Designing a nanobody against endonuclease YhcR

The nanobody covered a patch of helices and loops on endonuclease YhcR from Bacteroidota, where leucine, methionine and isoleucine side chains lay beside lysines and arginines. All structures and outcomes described here came from prediction, and none was measured.

The target, possibly one domain of the protein: MYISVKEQQILKTHLKVAKVVDGDGLIVTNLINKQEEEIRLLGIDAPELRMCGKLDQDERETHIAGQLLMKMGRMAQKFMIEVAPPETSVTIVQEIENLKDAYGRTLAYVILPDGRCLNEIMVTEGFAKPYNRFFCSELPKYQLLSNTAKIKGKRLFSILKNW

The starting nanobody: QVQLVESGGGLAKPGGSLRLSCVATGTIFKIVSMGWYRQAPGKDRELVAEIFIDGTTDYADSVKGRFTISRDDAKNAVYLQMSDLKSEDTAVYYCNIFEAYRSGRHLLADNYWGQGTRVTVSS

Co-folded model of the target and the binder:
């Protein structure tokens, strides 16, 4: 896919996937300087390995609920590995207003060799949902895609509609 | 309520093959995953292979390329095809089914375990 770079975006090329960390994070290697950089996929949220704080008393079997969330997280990770395995060449696109998260990870859209956006694929296929806490330019699109995936009961939504 | 019955264990020579089977009886509303665990003497129970509701599989590093997990949803059955067996594969193998579903506002979940089937690999 050709991407028109706007003044509010930064394009980084010559990167390859070193490791898929989880369903919304990966490590890339810069092919020019050989340094690694951890990427947090901008605008999406995959299942976390910690307990949901909104479970009621009957759902506070923390061991069991934790097992479910971990299994869902493994499913998302495995799918990302299938789509963007180690050694895949990628380009990242950052928004100037969204450069780093609170943990110092690079926030970016990850562009695959065929031009598809990895962030968008994860949402479309039902392995991630929009990260509604912070605005990014693709967020409204991800909200629509996620609602479609939820209605169709895709992947993780076939297990829990509201995860 | 739910019973898991394993079969297919036994004695094998190094390099040999075995096929483990596990059939569930009783009412299971929603299977999230089915899997095989093993426990060697003096060791903790460890995951060998797991198959998720969407068909995704996961394997312990020690068995990748040698073991294959599969399922038959019509029979509520899970299988472990074990090839290129090694002495370190000797263990009691346990079938596991993880059930989880939402009933109204409640998340209902449970693990079901079989009694185990012994696999011994020796010359």
């Amino acid at each position: 896919m050709y991407i028109s770079v706007k003044e509010q975006q930064i394009l980084k090329t010559h990167l390859k996937v070193a490791k898929v960390v989880d369903g919304d994070g990966l490590i890339v290697t810069n092919l020019i300087n050989k340094q690694e950089e951890e990427i947090r996929l901008l605008g999406i949220d995959a299942p976390e390995l910690r307990m949901c704080g909104k479970l009621d008393q009957d759902e506070r079997e923390t061991h069991i609920a934790g097992q479910l969330l971990m299994k869902m997280g493994r499913m998302a990770q495995k799918f990302m590995i299938e789509v963007a395995p180690p050694e895949t060449s990628v380009t990242i696109v950052q928004e100037i207003e969204n450069l780093k998260d609170a943990y110092g990870r690079t926030l970016a859209y990850v562009i695959l060799p065929d031009g598809r956006c990895l962030n968008e694929i994860m949402v479309t296929e039902g392995f991630a949902k929009p990260y509604n806490r912070f605005f990014c330019s693709e967020l409204p699109k991800y909200q629509l895609l996620s609602n479609t995936a939820k209605i169709k009961g895709k992947r993780l939504f076939s297990i829990l509609k509201n995860w | 309520q739910v019973q898991l019955v394993e079969s297919g264990g036994g004695l094998a020579k190094p390099g040999g093959s075995l096929r483990l089977s596990c059939v569930a009886t009783g009412t299971i509303f929603k299977i999230v995953s089915m899997g095989w665990y093993r426990q060697a003497p003096g060791k903790d129970r460890e995951l060998v292979a797991e198959i998720f509701i969407d068909g995704t599989t996961d394997y312990a590093d020690s068995v990748k390329g040698r073991f294959t997990i599969s399922r038959d949803d019509a029979k509520n059955a899970v299988y472990l095809q074990m090839s290129d067996l090694k002495s370190e594969d000797t263990a009691v193998y346990y079938c596991n089914i993880f059930e989880a579903y939402r009933s109204g506002r409640h998340l209902l979940a449970d693990n079901y375990w079989g009694q185990g089937t012994r696999v011994t690999v020796s010359s």

Residues are numbered sequentially along each chain, not by an antibody scheme. Each variant was made from the working design, the best so far, and compared with it. Every edit was in the binder.

Variant 1. N111K replaced a CDR3 asparagine that hydrogen-bonded to the target's Gln67. The variant ranked far lower and was dropped. It had no reliable binding pose; perhaps the longer, positive lysine fitted poorly on an already basic surface.

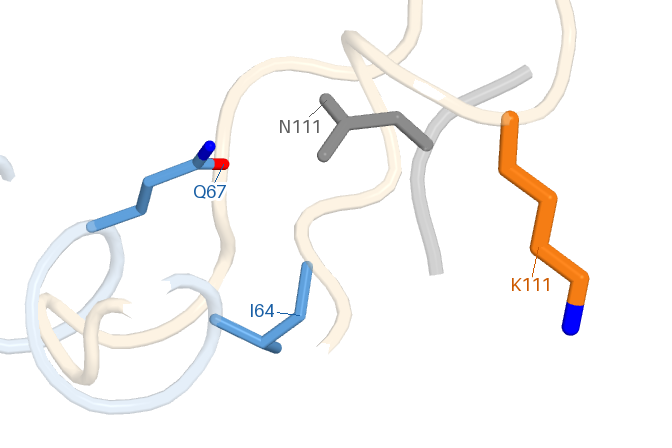
N111K laid onto the earlier design's pose near target Ile64 and Gln67, with the old side chain gray, the new one orange and target residues blue. The close-ups each come from a single predicted structure, whose polar contacts are dashed; the description keeps to bonds found in a majority of the models.

Variant 2. I53D changed a CDR2 isoleucine that rested against target Ile159. The edit was predicted to destabilize the complex and was not kept. The binder could not be placed with confidence, plausibly because a carboxylate is costly to bury against hydrocarbon.

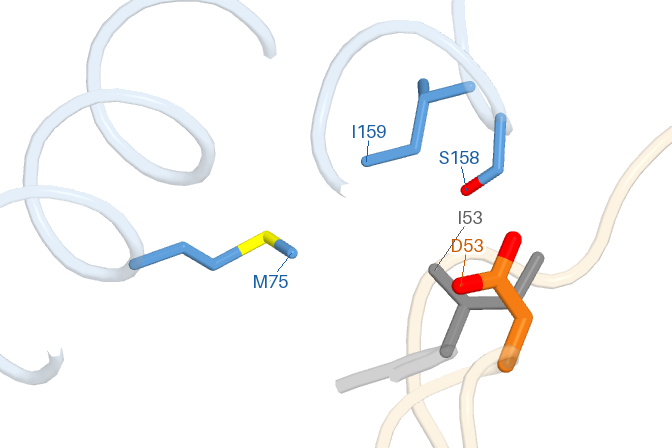
I53D with target Met75, Ser158 and Ile159.

Variant 3. I53F exchanged the same isoleucine, still against target Ile159, for phenylalanine. This variant was predicted to bind far better and became the working design. The ring reached target Met72, Met75 and Arg155 as well as Ile159, while binder Lys30 and Leu107 also settled against Ile159. The larger side chain probably filled a hydrophobic hollow that isoleucine had left partly empty.

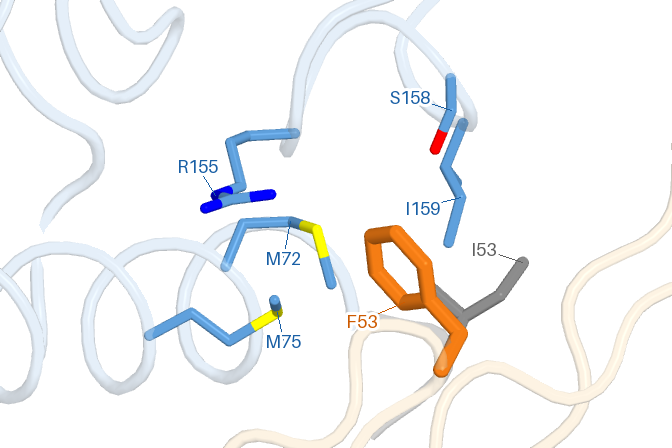
I53F with target Met72, Met75, Arg155 and Ile159.

Variant 4. F53T and D58E altered two CDR2 residues: the phenylalanine against target Met72, Met75, Arg155 and Ile159, and an aspartate salt-bridged to target Arg74 and Lys78. The pair ranked much lower, leaving the working design unchanged. No trustworthy pose emerged. Threonine was probably too small and polar for the hollow, but the extra length of glutamate may also have mattered.

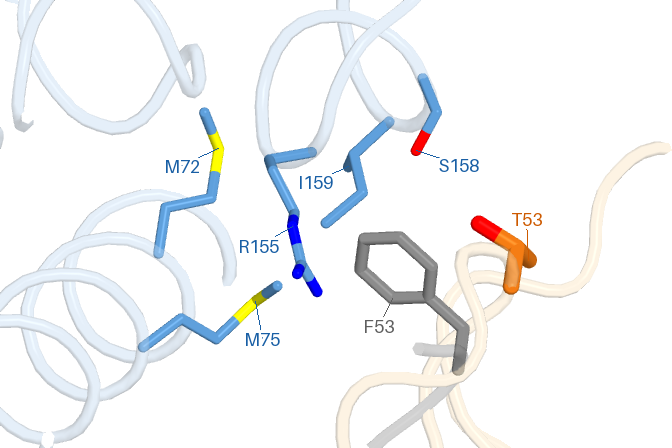
F53T with target Met72, Met75, Arg155 and Ile159.

Variant 5. R105I and A109P both fell in CDR3, where the arginine lay against target His63 and hydrogen-bonded to it, and the alanine grazed target Ala65, Gln67 and Leu68. The variant was expected to be a far weaker binder and was discarded. Its position on the target was uncertain. Isoleucine cannot form that side-chain hydrogen bond, and proline restricts the backbone, so either could have been responsible.

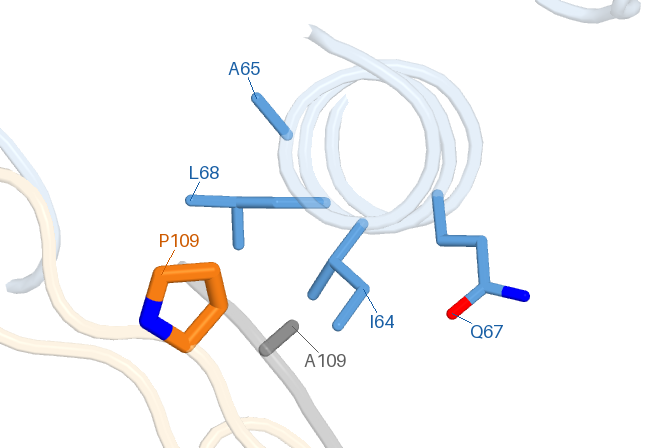
A109P with target Ala65, Gln67 and Leu68.

Variant 6. V32K replaced a CDR1 valine touching target Leu68 and Ile159, and T57V a CDR2 threonine that only brushed target Lys78. Together they were predicted to destabilize the complex greatly, and neither was kept. The prediction found no convincing pose. A charge among hydrophobic residues seemed the likelier cause, although the edits were not separated.

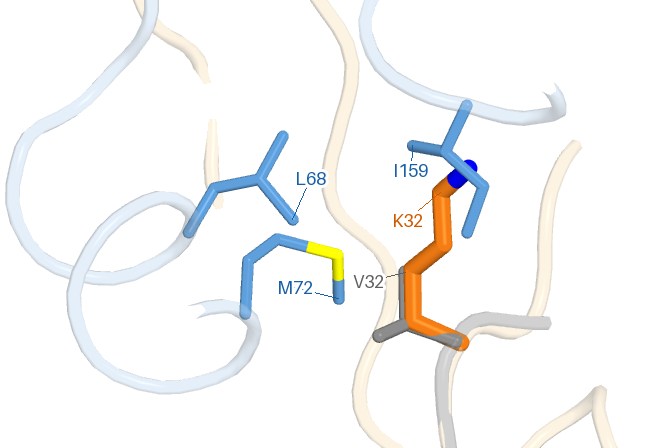
V32K laid onto the earlier design's pose, with target Leu68, Met72 and Ile159.

Variant 7. S33E changed a CDR1 serine in slight contact with target Lys71, and F98L a CDR3 phenylalanine lying on target Gln67, Leu68 and Lys71. Predicted binding was far worse, so the working design stood. Yet Glu33 formed a salt bridge with Lys71, Leu98 kept the ring's partners, and the backbone of binder Thr57 gained a hydrogen bond to target Lys78. These contacts did not explain the loss. Leucine may have covered the surface less fully, or Glu33 may have competed with binder Glu50, already paired with Lys71.

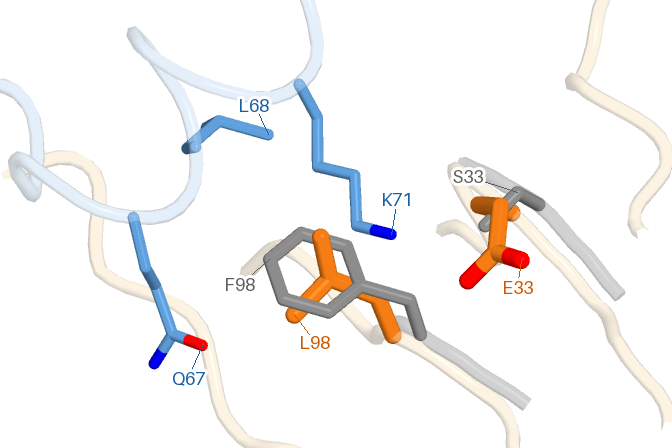
F98L and S33E with target Gln67, Leu68 and Lys71.

Variant 8. F53L put leucine in place of the ring that touched target Met72, Met75, Arg155 and Ile159. It ranked lower and was set aside. Leucine reached only target Ser158 and Ile159; binder Asp58 also lost its bridge to target Arg74, and binder Ala100 left target Leu68. Hydrophobicity alone apparently fell short without the reach of the ring.

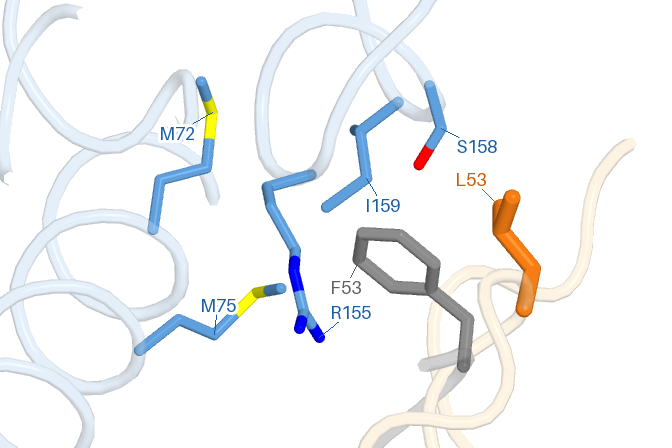
F53L with target Met72, Met75, Ser158 and Ile159.

Variant 9. R105G removed the CDR3 side chain that lay against target His63 and hydrogen-bonded to it. A much weaker binder was expected, and the arginine stayed. Glycine made no lasting contact, binder His106 lost His63, and binder Phe53 lost target Met72, although binder Ser33 gained a hydrogen bond to target Lys71. Glycine's flexibility may have loosened the loop and shifted the interface.

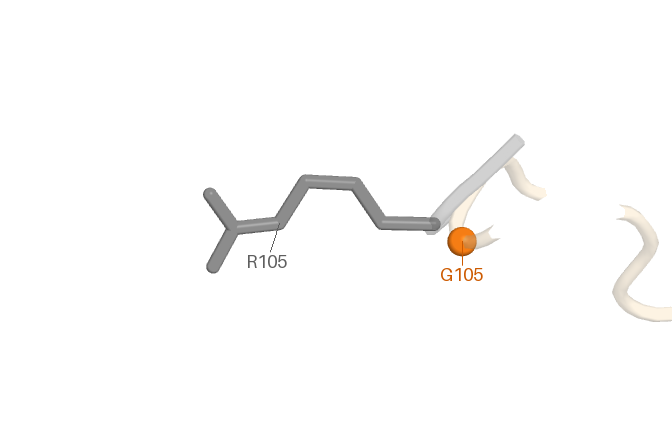
R105G, with the old binder laid onto the new pose and no target residue near enough to draw.

Variant 10. F29Y changed a CDR1 phenylalanine with no consistent target contact, and D54L a CDR2 aspartate salt-bridged to target Arg155. The pair was predicted to stabilize the complex, and both edits entered the working design. Tyr29 remained off the target, while Leu54 nestled against target Met75, Phe127 and Arg155. Binder Phe53 gave up Arg155, and binder Val32 gave up target Ile159. Added hydrophobic burial may have outweighed the lost salt bridge, though D54L was never tried alone.

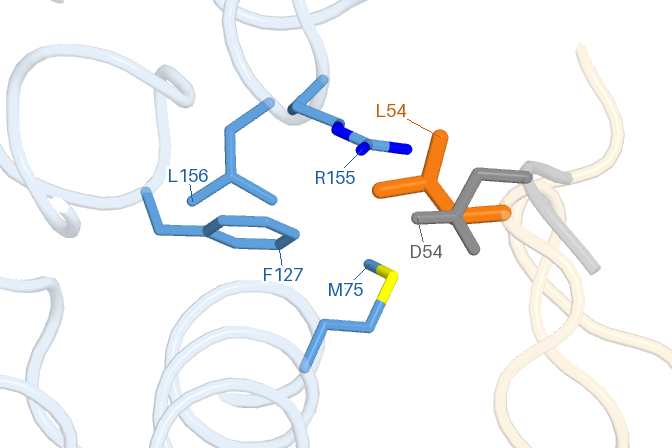
D54L with target Met75, Phe127 and Arg155.

Variant 11. F53Y added a hydroxyl to the ring on target Met72, Met75 and Ile159. L107A shortened a CDR3 leucine that touched target Ile64, Leu68, Ile159 and Leu160 and made backbone hydrogen bonds with target His63 and Ala65. The variant ranked far lower and went no further. Tyr53 lost both methionines, and Ala107 kept the backbone bonds but lost Leu68 and Ile159. Thinner hydrophobic packing at either site could account for the result.

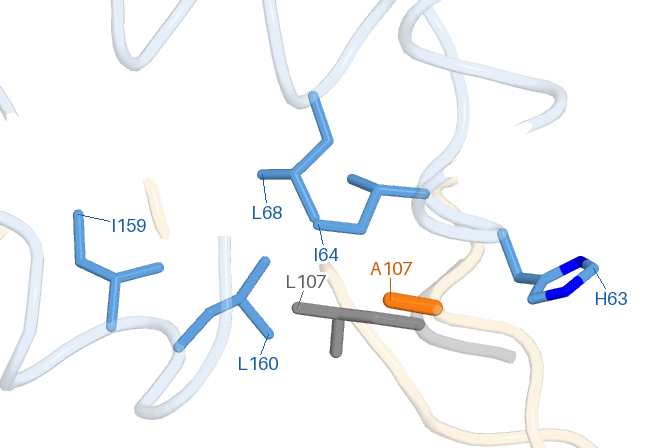
L107A with target Ile64, Leu68, Ile159 and Leu160.

Variant 12. T56S trimmed a CDR2 threonine resting on target Lys78, and R102E reversed the charge of a CDR3 arginine that skimmed target Asn162. This combination was predicted to bind better and became the working design. Ser56 stayed on Lys78, Glu102 had no persistent contact, and binder Val32 gained target Lys71. Such small contact changes explained little. A more negative binder may have suited the basic surface, but neither edit could be credited alone.

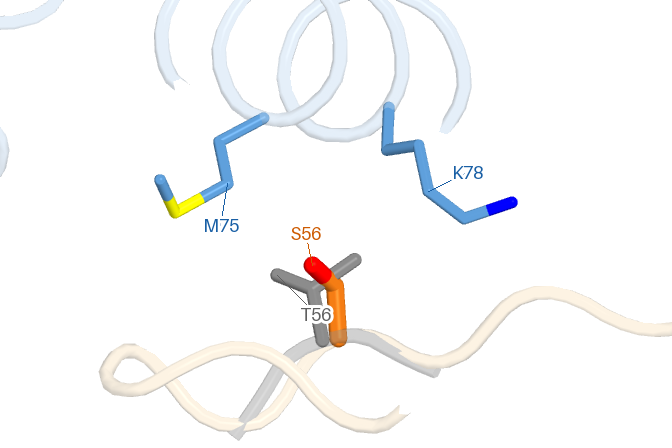
T56S with target Met75 and Lys78.

Variant 13. F52V replaced a CDR2 ring lying across target Lys71, Arg74 and Met75. The variant was expected to be a weaker binder and was not carried forward. Valine touched only Met75, and binder Ser56 and Asp58 lost their contacts with target Lys78. The ring had probably covered the hydrocarbon stems of the basic side chains and helped position its own loop.

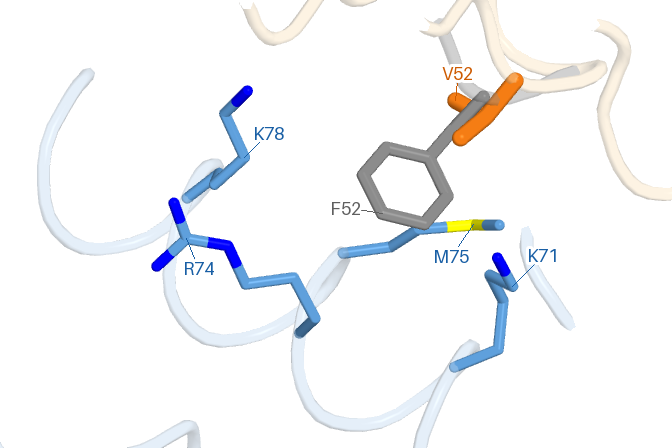
F52V with target Lys71, Arg74, Met75 and Lys78.

Variant 14. D58F exchanged the aspartate salt-bridged to target Arg74 and Lys78 for phenylalanine. Its rank fell sharply, and the aspartate was retained. The ring lay against both residues but could not pair with their charges, and binder Phe52 lost Arg74. Packing apparently could not replace charge pairing here.

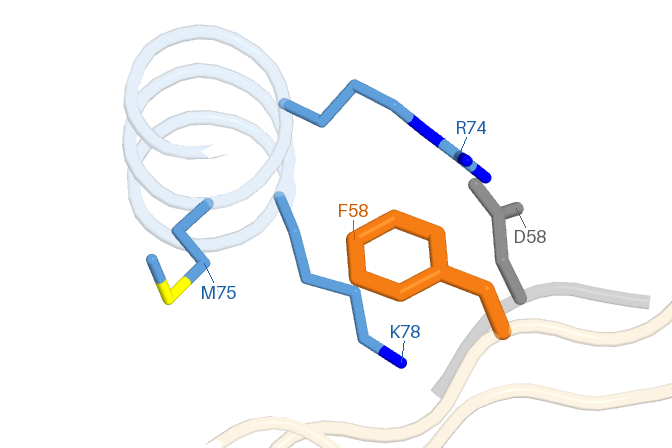
D58F with target Arg74, Met75 and Lys78.

Variant 15. D58Y put tyrosine in place of the same aspartate, partner of target Arg74 and Lys78. It was predicted to bind worse and was dropped. Tyrosine held no stable target contact, so the missing salt bridges were again the likely cost. The contacts did not show why it suffered less than phenylalanine.

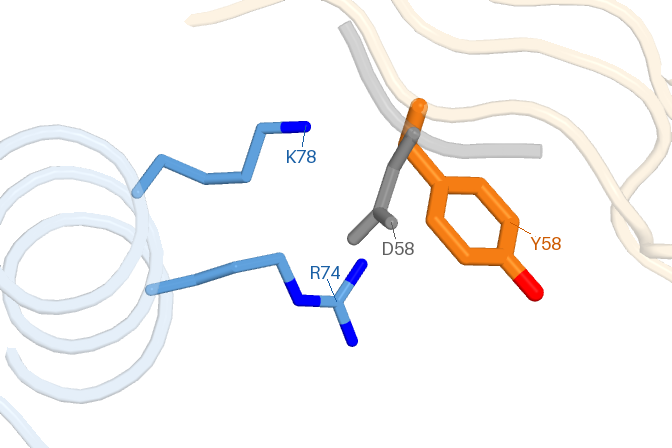
D58Y with target Arg74 and Lys78.

Variant 16. D58Q neutralized the partner of target Arg74 and Lys78, while L107W enlarged the leucine among target Ile64, Leu68, Ile159 and Leu160. The edits were predicted to destabilize the complex severely and were not adopted. Gln58 merely touched Arg74. Trp107 kept the backbone hydrogen bonds but, like alanine, lost Leu68 and Ile159, suggesting that shape mattered more than bulk. The blame could not be divided between the edits.

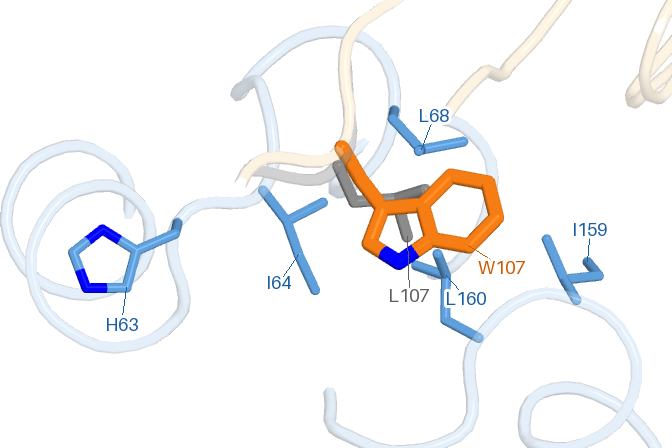
L107W with target Ile64, Leu68, Ile159 and Leu160.

Variant 17. E50R reversed the charge of a CDR2 glutamate salt-bridged to target Lys71, and L107D replaced the leucine among target Ile64, Leu68, Ile159 and Leu160. The variant ranked far below the working design and was discarded. No dependable pose was found. Arginine would be expected to repel Lys71, and aspartate would bury a charge in a hydrophobic site; either might have sufficed.

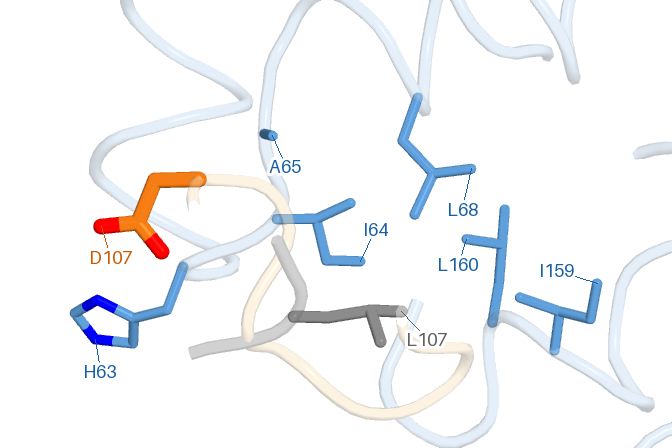
L107D laid onto the earlier design's pose, with target Ile64, Leu68, Ile159 and Leu160.

The best design overall was variant 12, carrying F29Y, I53F, D54L, T56S and R102E. It ranked far higher than the starting nanobody, and its interface was predicted with confidence.

The final sequence: QVQLVESGGGLAKPGGSLRLSCVATGTIYKIVSMGWYRQAPGKDRELVAEIFFLGSTDYADSVKGRFTISRDDAKNAVYLQMSDLKSEDTAVYYCNIFEAYESGRHLLADNYWGQGTRVTVSS

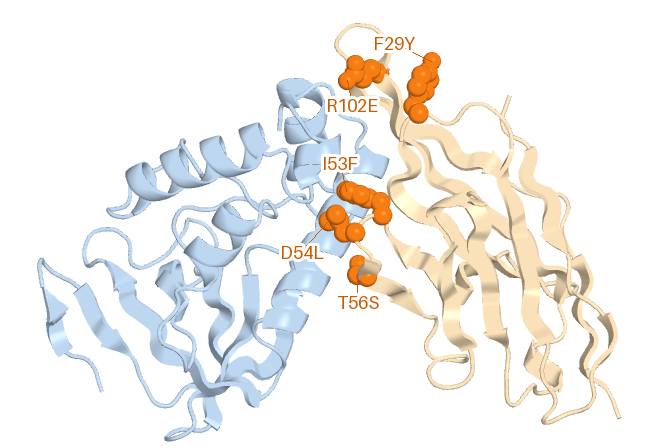
The whole final complex, with the target pale blue, the binder pale orange and side chains that differ from the start as orange spheres.

On this target, the predictions favored well-fitted hydrophobic side chains alongside acidic partners for the basic residues. The clearest preference was for phenylalanine at binder position 53, against target Met72, Met75 and Ile159, with another at 52 across target Lys71, Arg74 and Met75. Aspartate at binder position 58, paired with target Arg74 and Lys78, outranked every replacement. Arginine at binder position 105 was also preferred, although it made no steady contact in the final model.

Evidence from paired edits was less direct. It favored binder Leu54 near target Phe127, Val32 and Phe98 on target Leu68, Glu50 opposite target Lys71, and Leu107 reaching target Leu68 and Ile159 while its backbone bonded to target His63 and Ala65. The predictions argued against burying charges in the hydrophobic sites, shrinking the interface rings, adding positive charge, and putting glycine at 105 or possibly proline at 109 in the binder's CDR3.